Mutations in a nanobody designed against a Clostridiales protein

The target was the DNA polymerase III delta subunit-like C-terminal domain-containing protein from a Clostridiales bacterium.

Target sequence: MYKFFRNIYIVNICIKDNLENSIALILKLKQNQTFLINKYIKIAKMFGEKKLKYILNELNEIDEMYKQGDENANYRLKNLIVLI

Starting nanobody, numbered sequentially along the chain: QVQLVESGGGSVQAGGSLRLSCAASGRGFSKYVLAWFRQAPGKERENVAVILRSGGITYYAESVKGRFTISRDNAKNTVYLQMNSLKPEDTAVYYCAALSFSSKYIDDESSYKYWGQGTQVTVSS

This is the structural model for those sequences.
Amino acid sequence: MYKFFRNIYIVNICIKDNLENSIALILKLKQNQTFLINKYIKIAKMFGEKKLKYILNELNEIDEMYKQGDENANYRLKNLIVLI
Amino acid sequence: QVQLVESGGGSVQAGGSLRLSCAASGRGFSKYVLAWFRQAPGKERENVAVILRSGGITYYAESVKGRFTISRDNAKNTVYLQMNSLKPEDTAVYYCAALSFSSKYIDDESSYKYWGQGTQVTVSS
């Protein structure tokens, strides 16, 4: 989940920087993966930069909670999924 | 219309570290994608690292991945290259560059409109 939303965030920034042609290079996509670019562009346009930053920050926080044995991690993850 | 000046080059032994700085003057620093390139004697100039306008998205050449870190401080109009675990093959003149707004290929030197004069980095065995 984190890697997927990180890639969507990167694509969102590439679109804003007018670098759509560099998406494959920045994401390190192999030639057999370049079909993903149009899919990622569509998804990135559906999310705003603020929502993507929020999702990534929440996923980082949830990961830290799991590492520390915080039993609320599952609840926080379920809440995040509802907002996505 | 940005002018770029590199600094921080020098000589270091293999395994050492250096931090390069590139000070920008002129307007619109925060609007540029910025990069470091290098040119070793007898070789073509090659991309080392790129940083997008936001500062959170970076690209690295495979030869430096994990050892070099590009960063930017838009308040100081400065881009940095932290170089760790240096090898003799990193010896080169290092150039700071700003991407042309019309160009779309971040690793291609022909896409870059503004260039510094370069700073020499020498890594001895």

All structures and binding effects described here were predicted by computation, not measured.

Leu52Gln/Ile57Gln was evaluated against the starting design, the initial template, and the prediction was strongly unfavorable. In the binder's CDR2, Leu52 had packed against target Leu19, and Ile57 against target Tyr9, Ile10 and Ile13. The mutant could not be placed reliably, possibly because polar amides suited this largely hydrophobic surface poorly.

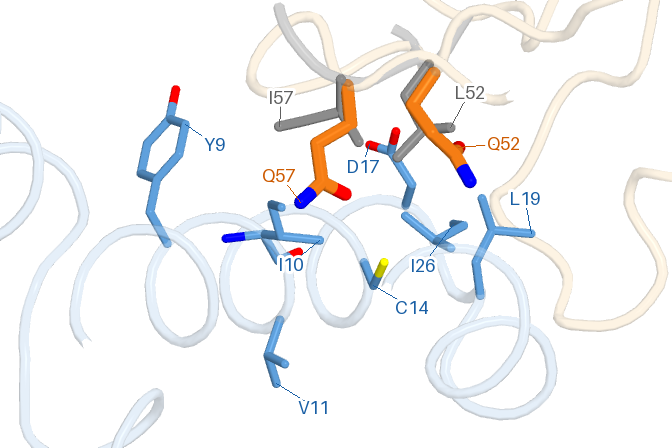
Leu52Gln/Ile57Gln overlaid on the template pose near target Tyr9, Ile10 and Leu19, with old side chains gray, new ones orange and target residues blue. Here and below, any dashes link polar atoms that lie close in one sampled model; only those that persist from model to model count as bonds in the text.

Ser54Thr/Lys104Gly was predicted to be affinity-neutral, and the template was kept. Either residue at CDR2 position 54 only grazed target Ile13. In CDR3, glycine lost the lysine's packing against target Asn21 but kept the backbone hydrogen bond to target Ser22, suggesting that the long side chain was dispensable.

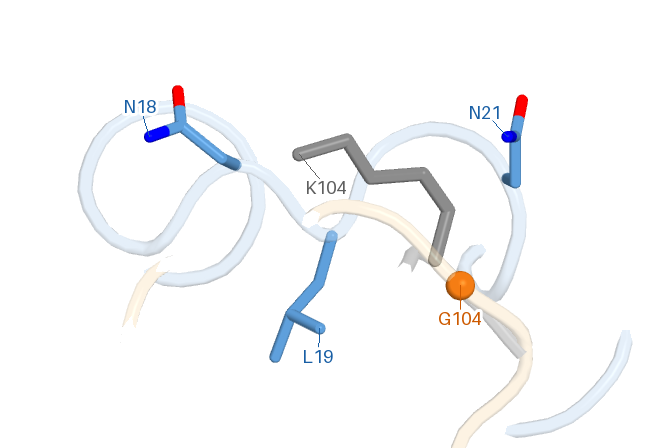
Lys104Gly beside target Asn18, Leu19 and Asn21.

With Lys104Gly/Ile106Val, the template was expected to be matched as a binder, and it stayed in place. Gly104 only brushed target Asn21 and Ser22. The shorter Val106 lost target Leu25 but retained Leu19, Ser22, Ile26 and the backbone bond to Ser22. Binder Arg53 gained a hydrogen bond to the backbone of target Lys16, perhaps offsetting the losses.

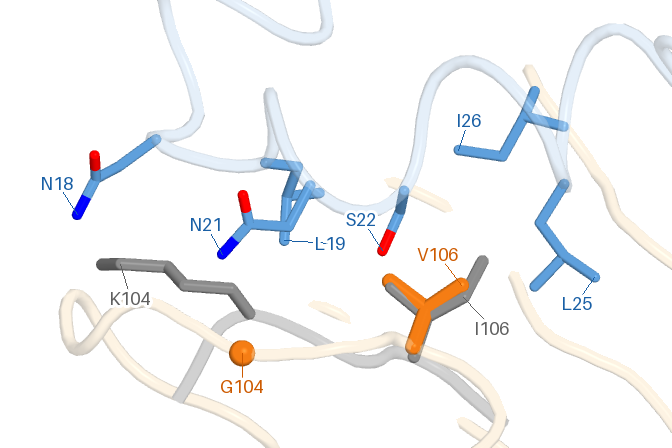
Lys104Gly/Ile106Val near target Asn21, Ser22, Leu25 and Ile26.

Tyr59Arg/Asp107Tyr was predicted to bind far more poorly than the template. Both original residues, in CDR2 and CDR3 respectively, had rested against target Leu25. No dependable complex emerged; a positive charge near target Lys28 or added bulk at position 107 may have interfered.

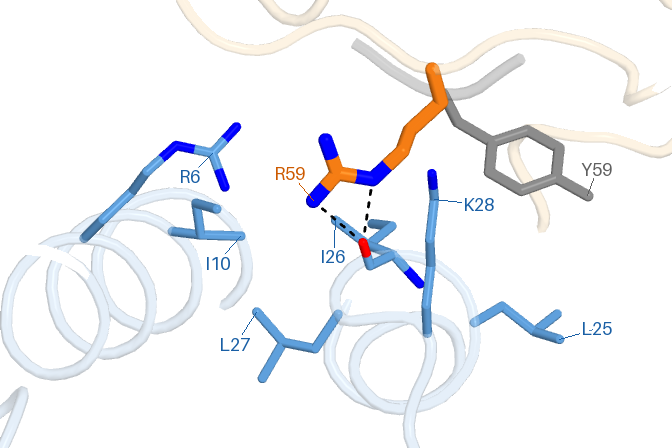
Tyr59Arg near target Leu25, Ile26 and Lys28.

The Ser54Gly/Ile57Val change seemed to do little to predicted binding and was not adopted. Gly54 gave up the serine's marginal contact with target Ile13, while Val57 lost target Tyr9 but held Ile10 and Ile13. Binder Leu52 now also reached that Ile13, possibly compensating.

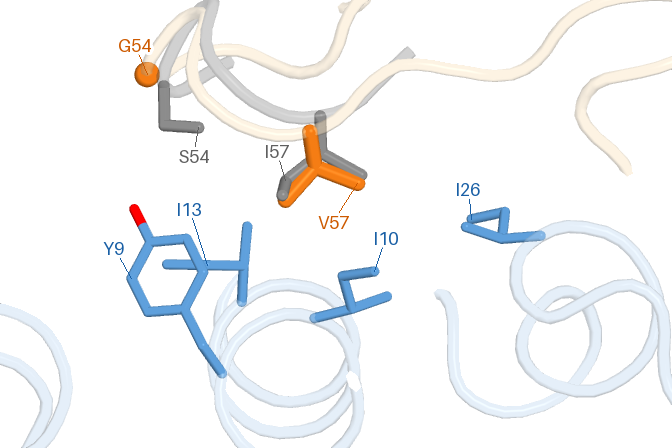
Ser54Gly/Ile57Val beside target Tyr9, Ile10 and Ile13.

Val33Phe/Arg53Pro was assessed next, and the computed verdict was strongly unfavorable. Val33, in CDR1, had lightly touched target Asp17 and Leu19, and Arg53, in CDR2, had packed against that aspartate and formed a salt bridge with it. The mutant's position was uncertain. Proline could not supply the charge pair, and phenylalanine may have crowded the site.

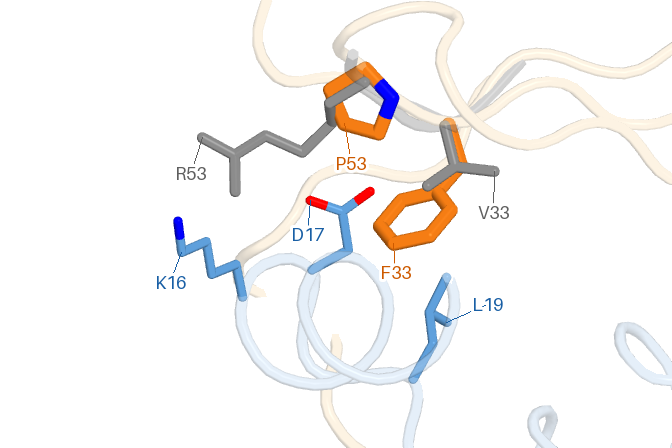
Val33Phe/Arg53Pro overlaid on the template pose near target Lys16, Asp17 and Leu19.

Arg53Tyr/Ile106Leu was predicted to be sharply affinity-reducing, with no reliable binding arrangement. Tyrosine removed the charge that had paired with target Asp17. Leucine, although hydrophobic, branches differently from isoleucine and may have fitted less well among target Leu19, Ser22, Leu25 and Ile26.

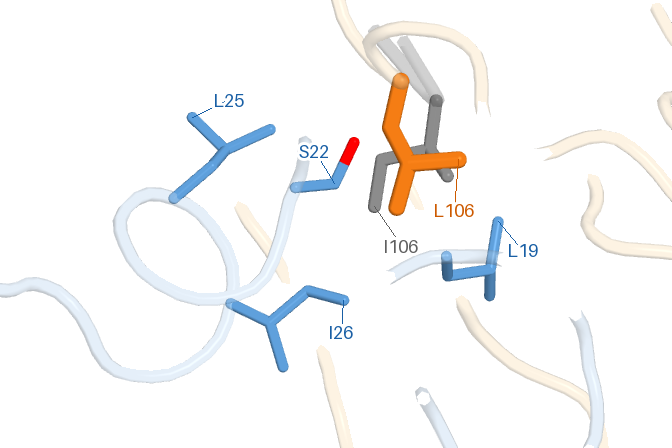
Ile106Leu among target Leu19, Ser22, Leu25 and Ile26.

With Gly56Asp/Tyr105Lys, the template was expected to be outperformed, and this design replaced it. Gly56, in CDR2, had made no stable contact, whereas aspartate packed against target Tyr9 and hydrogen-bonded to it. In CDR3, Lys105 only skimmed target Asn21 and Ser22, where tyrosine had packed on Asn21. The new hydrogen bond was a plausible source of the gain, although neither mutation was tested alone.

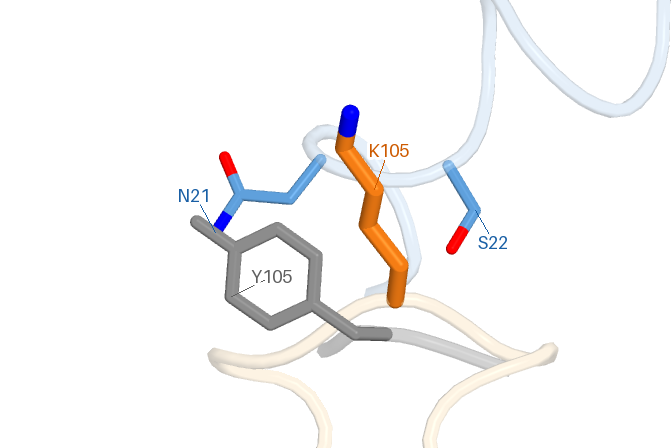
Tyr105Lys beside target Asn21 and Ser22.

Tyr59Ile/Lys104Gln was modelled as a poorer binder than the new template. Position 59 exchanged target Leu25 for Ile26. Where lysine had made only glancing contact, Gln104 packed and hydrogen-bonded along target Asn18 to Ser22. Binder Arg53 added a backbone bond to target Asp17, and binder Asp56 a salt bridge to target Lys53. Losing the tyrosine's packing and the backbone bond from binder Ile106 to target Ser22 may have outweighed these additions.

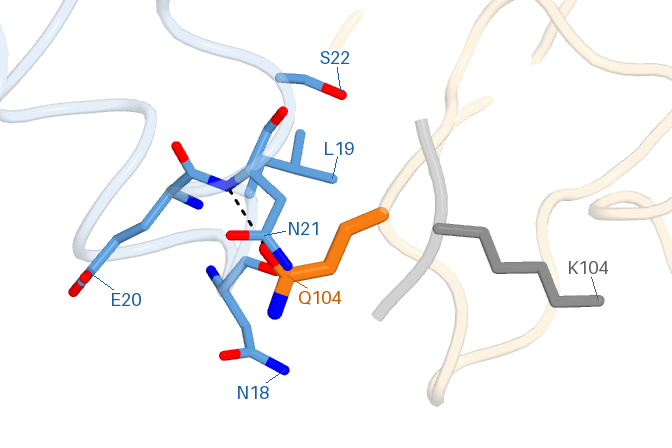
Lys104Gln along target Asn18, Leu19, Glu20, Asn21 and Ser22.

The Asp56Arg/Ile57Phe change appeared to hurt predicted binding severely, leaving no trustworthy pose. Arginine replaced the hydrogen-bond partner of target Tyr9 and may have been repelled by target Lys53. Phenylalanine may have been too large for the isoleucine's place against target Tyr9, Ile10 and Ile13.

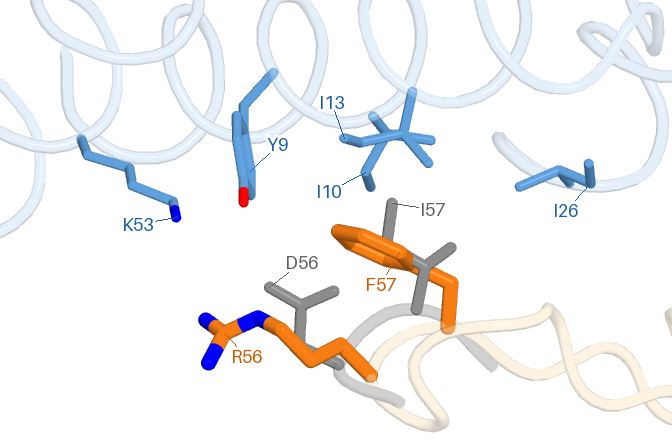
Asp56Arg/Ile57Phe near target Tyr9, Ile10, Ile13 and Lys53.

Ile57Val/Ile106Val was evaluated, and the prediction was favorable, so it became the template. Val57 lost target Tyr9 and Val106 lost target Leu25, but their other contacts persisted. Binder Val33 and Leu52 gained packing on target Asp17, and Leu52 also on target Cys14. Each valine had appeared earlier in a neutral design; together they may have let the loops settle closer.

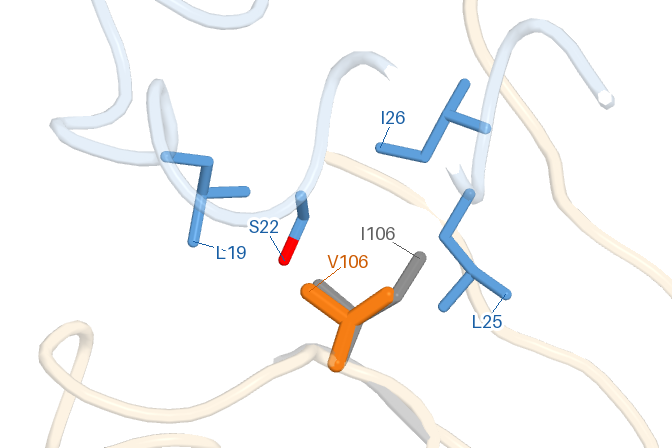
Ile106Val facing target Leu19, Ser22, Leu25 and Ile26.

Arg53Tyr/Tyr59Trp was predicted to reduce affinity greatly, and no convincing complex formed. In the template, Arg53 had held target Asp17 through packing, a backbone hydrogen bond and a salt bridge, while Tyr59 lay against target Leu25, Ile26 and Lys28. Loss of the positive charge was again a likely cause, though the larger tryptophan could also have contributed.

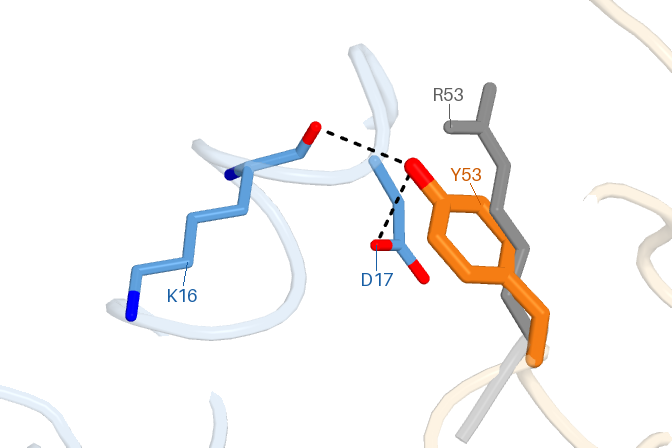
Arg53Tyr beside target Lys16 and Asp17.

With Ser54Thr/Asp107Asn, the template was expected to be surpassed, and both mutations were carried forward. Thr54 packed on target Ile13, which serine had only grazed, and Asn107 preserved the contact with target Leu25. Binder Arg53 gained a salt bridge to target Glu49, Val57 reached target Tyr9, and Leu52 reached target Ile26, while the recent contacts of Val33 and Leu52 with target Asp17 and Cys14 lapsed. Threonine's methyl group and an uncharged residue beside the leucine may both have helped, although Ser54Thr had earlier been part of a neutral design.

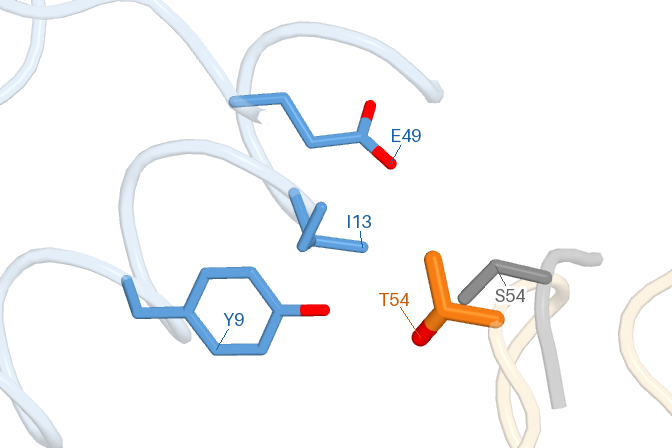
Ser54Thr near target Tyr9, Ile13 and Glu49.

Val57Ile/Asn107Ile was modelled as roughly on par with the template, which was retained. Ile57 added target Ile13 to its contacts, and Ile107 packed on target Leu25 as asparagine had. Binder Val106 lost target Ile26, so the changes may have cancelled out.

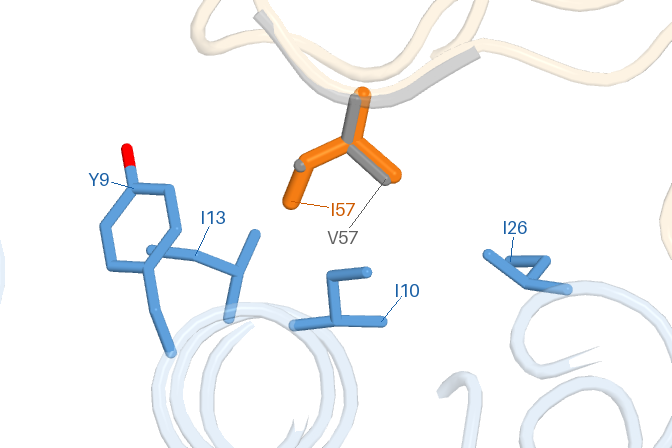
Val57Ile near target Tyr9, Ile10, Ile13 and Ile26.

The Tyr59Gly/Ser102Ile change seemed to damage predicted binding badly, and the nanobody could not be positioned with confidence. Glycine removed the ring that had covered target Leu25. In CDR3, Ser102 had lain at the edge of target Asn18 and Leu19, where isoleucine may have lacked room.

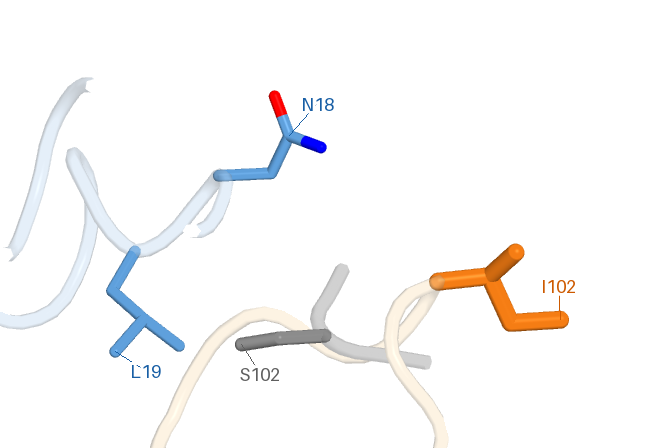
Ser102Ile overlaid on the template pose beside target Asn18 and Leu19.

Asp56Phe/Val106Glu was assessed, and the computed call was strongly unfavorable, with no settled pose. Phenylalanine could not reproduce the aspartate's hydrogen bond to target Tyr9 or its salt bridge to target Lys53. Glutamate put a charge where valine had packed against target Leu19, Ser22 and Ile26, probably a costly burial.

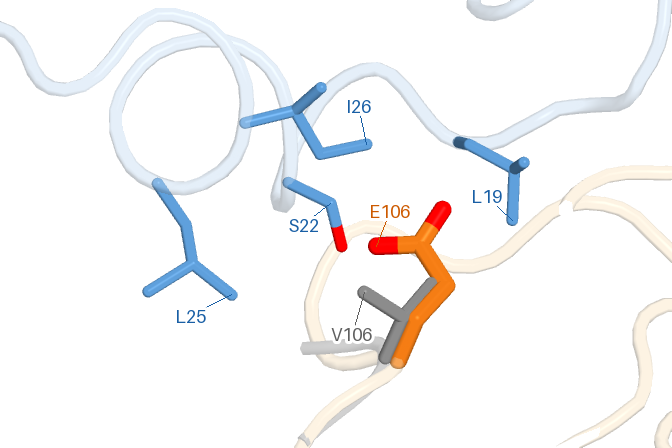
Val106Glu overlaid on the template pose among target Leu19, Ser22, Leu25 and Ile26.

Leu52Trp/Thr54Pro was predicted to be strongly affinity-reducing, and its placement was unresolved. Leu52 had nestled among target Ile13, Leu19 and Ile26, with Thr54 also against Ile13. Tryptophan may have overfilled this space, and proline may have distorted CDR2.

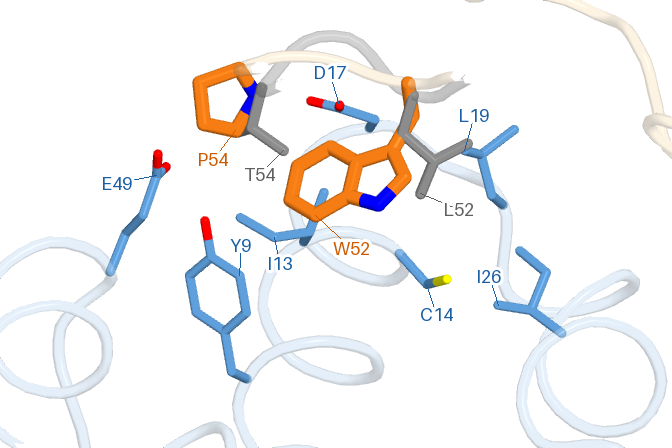
Leu52Trp/Thr54Pro overlaid on the template pose near target Ile13, Leu19 and Ile26.

The best design overall carried Ser54Thr/Gly56Asp/Ile57Val/Tyr105Lys/Ile106Val/Asp107Asn. It had a confidently modelled interface and was predicted to bind far better than the starting nanobody.

Final sequence: QVQLVESGGGSVQAGGSLRLSCAASGRGFSKYVLAWFRQAPGKERENVAVILRTGDVTYYAESVKGRFTISRDNAKNTVYLQMNSLKPEDTAVYYCAALSFSSKKVNDESSYKYWGQGTQVTVSS

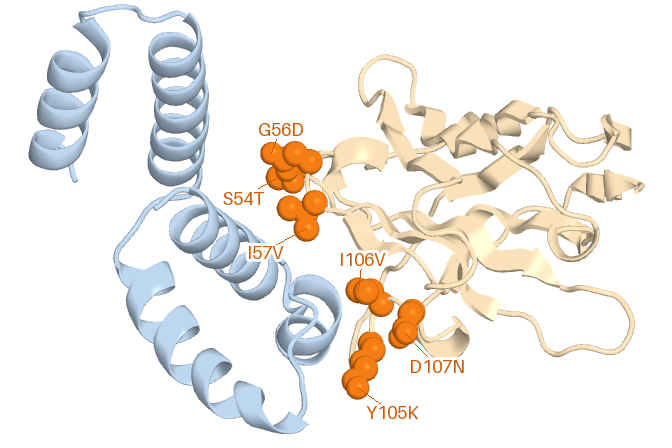
The final complex, with the target pale blue, the binder pale orange and side chains differing from the start as orange spheres.

The predictions favored moderately sized hydrophobic side chains against the target's helical surface of Ile10, Ile13, Leu19, Leu25 and Ile26. In the binder, this meant leucine at 52, valine or isoleucine at 57 and 106, and tyrosine at 59, with the backbone at 106 bonded to target Ser22. Around this core, they favored binder Arg53 paired with target Asp17 and Glu49, and binder Asp56 paired with target Tyr9 and Lys53. Threonine suited binder position 54, and asparagine or isoleucine 107, while 104 and 105 appeared less demanding.

Because mutations came in pairs, individual contributions remained inferences. The predictions nevertheless argued against bulky aromatics or polar and charged groups at 52, 57 and 106, against replacing Tyr59, against removing the charges at 53 and 56, and against proline in CDR2.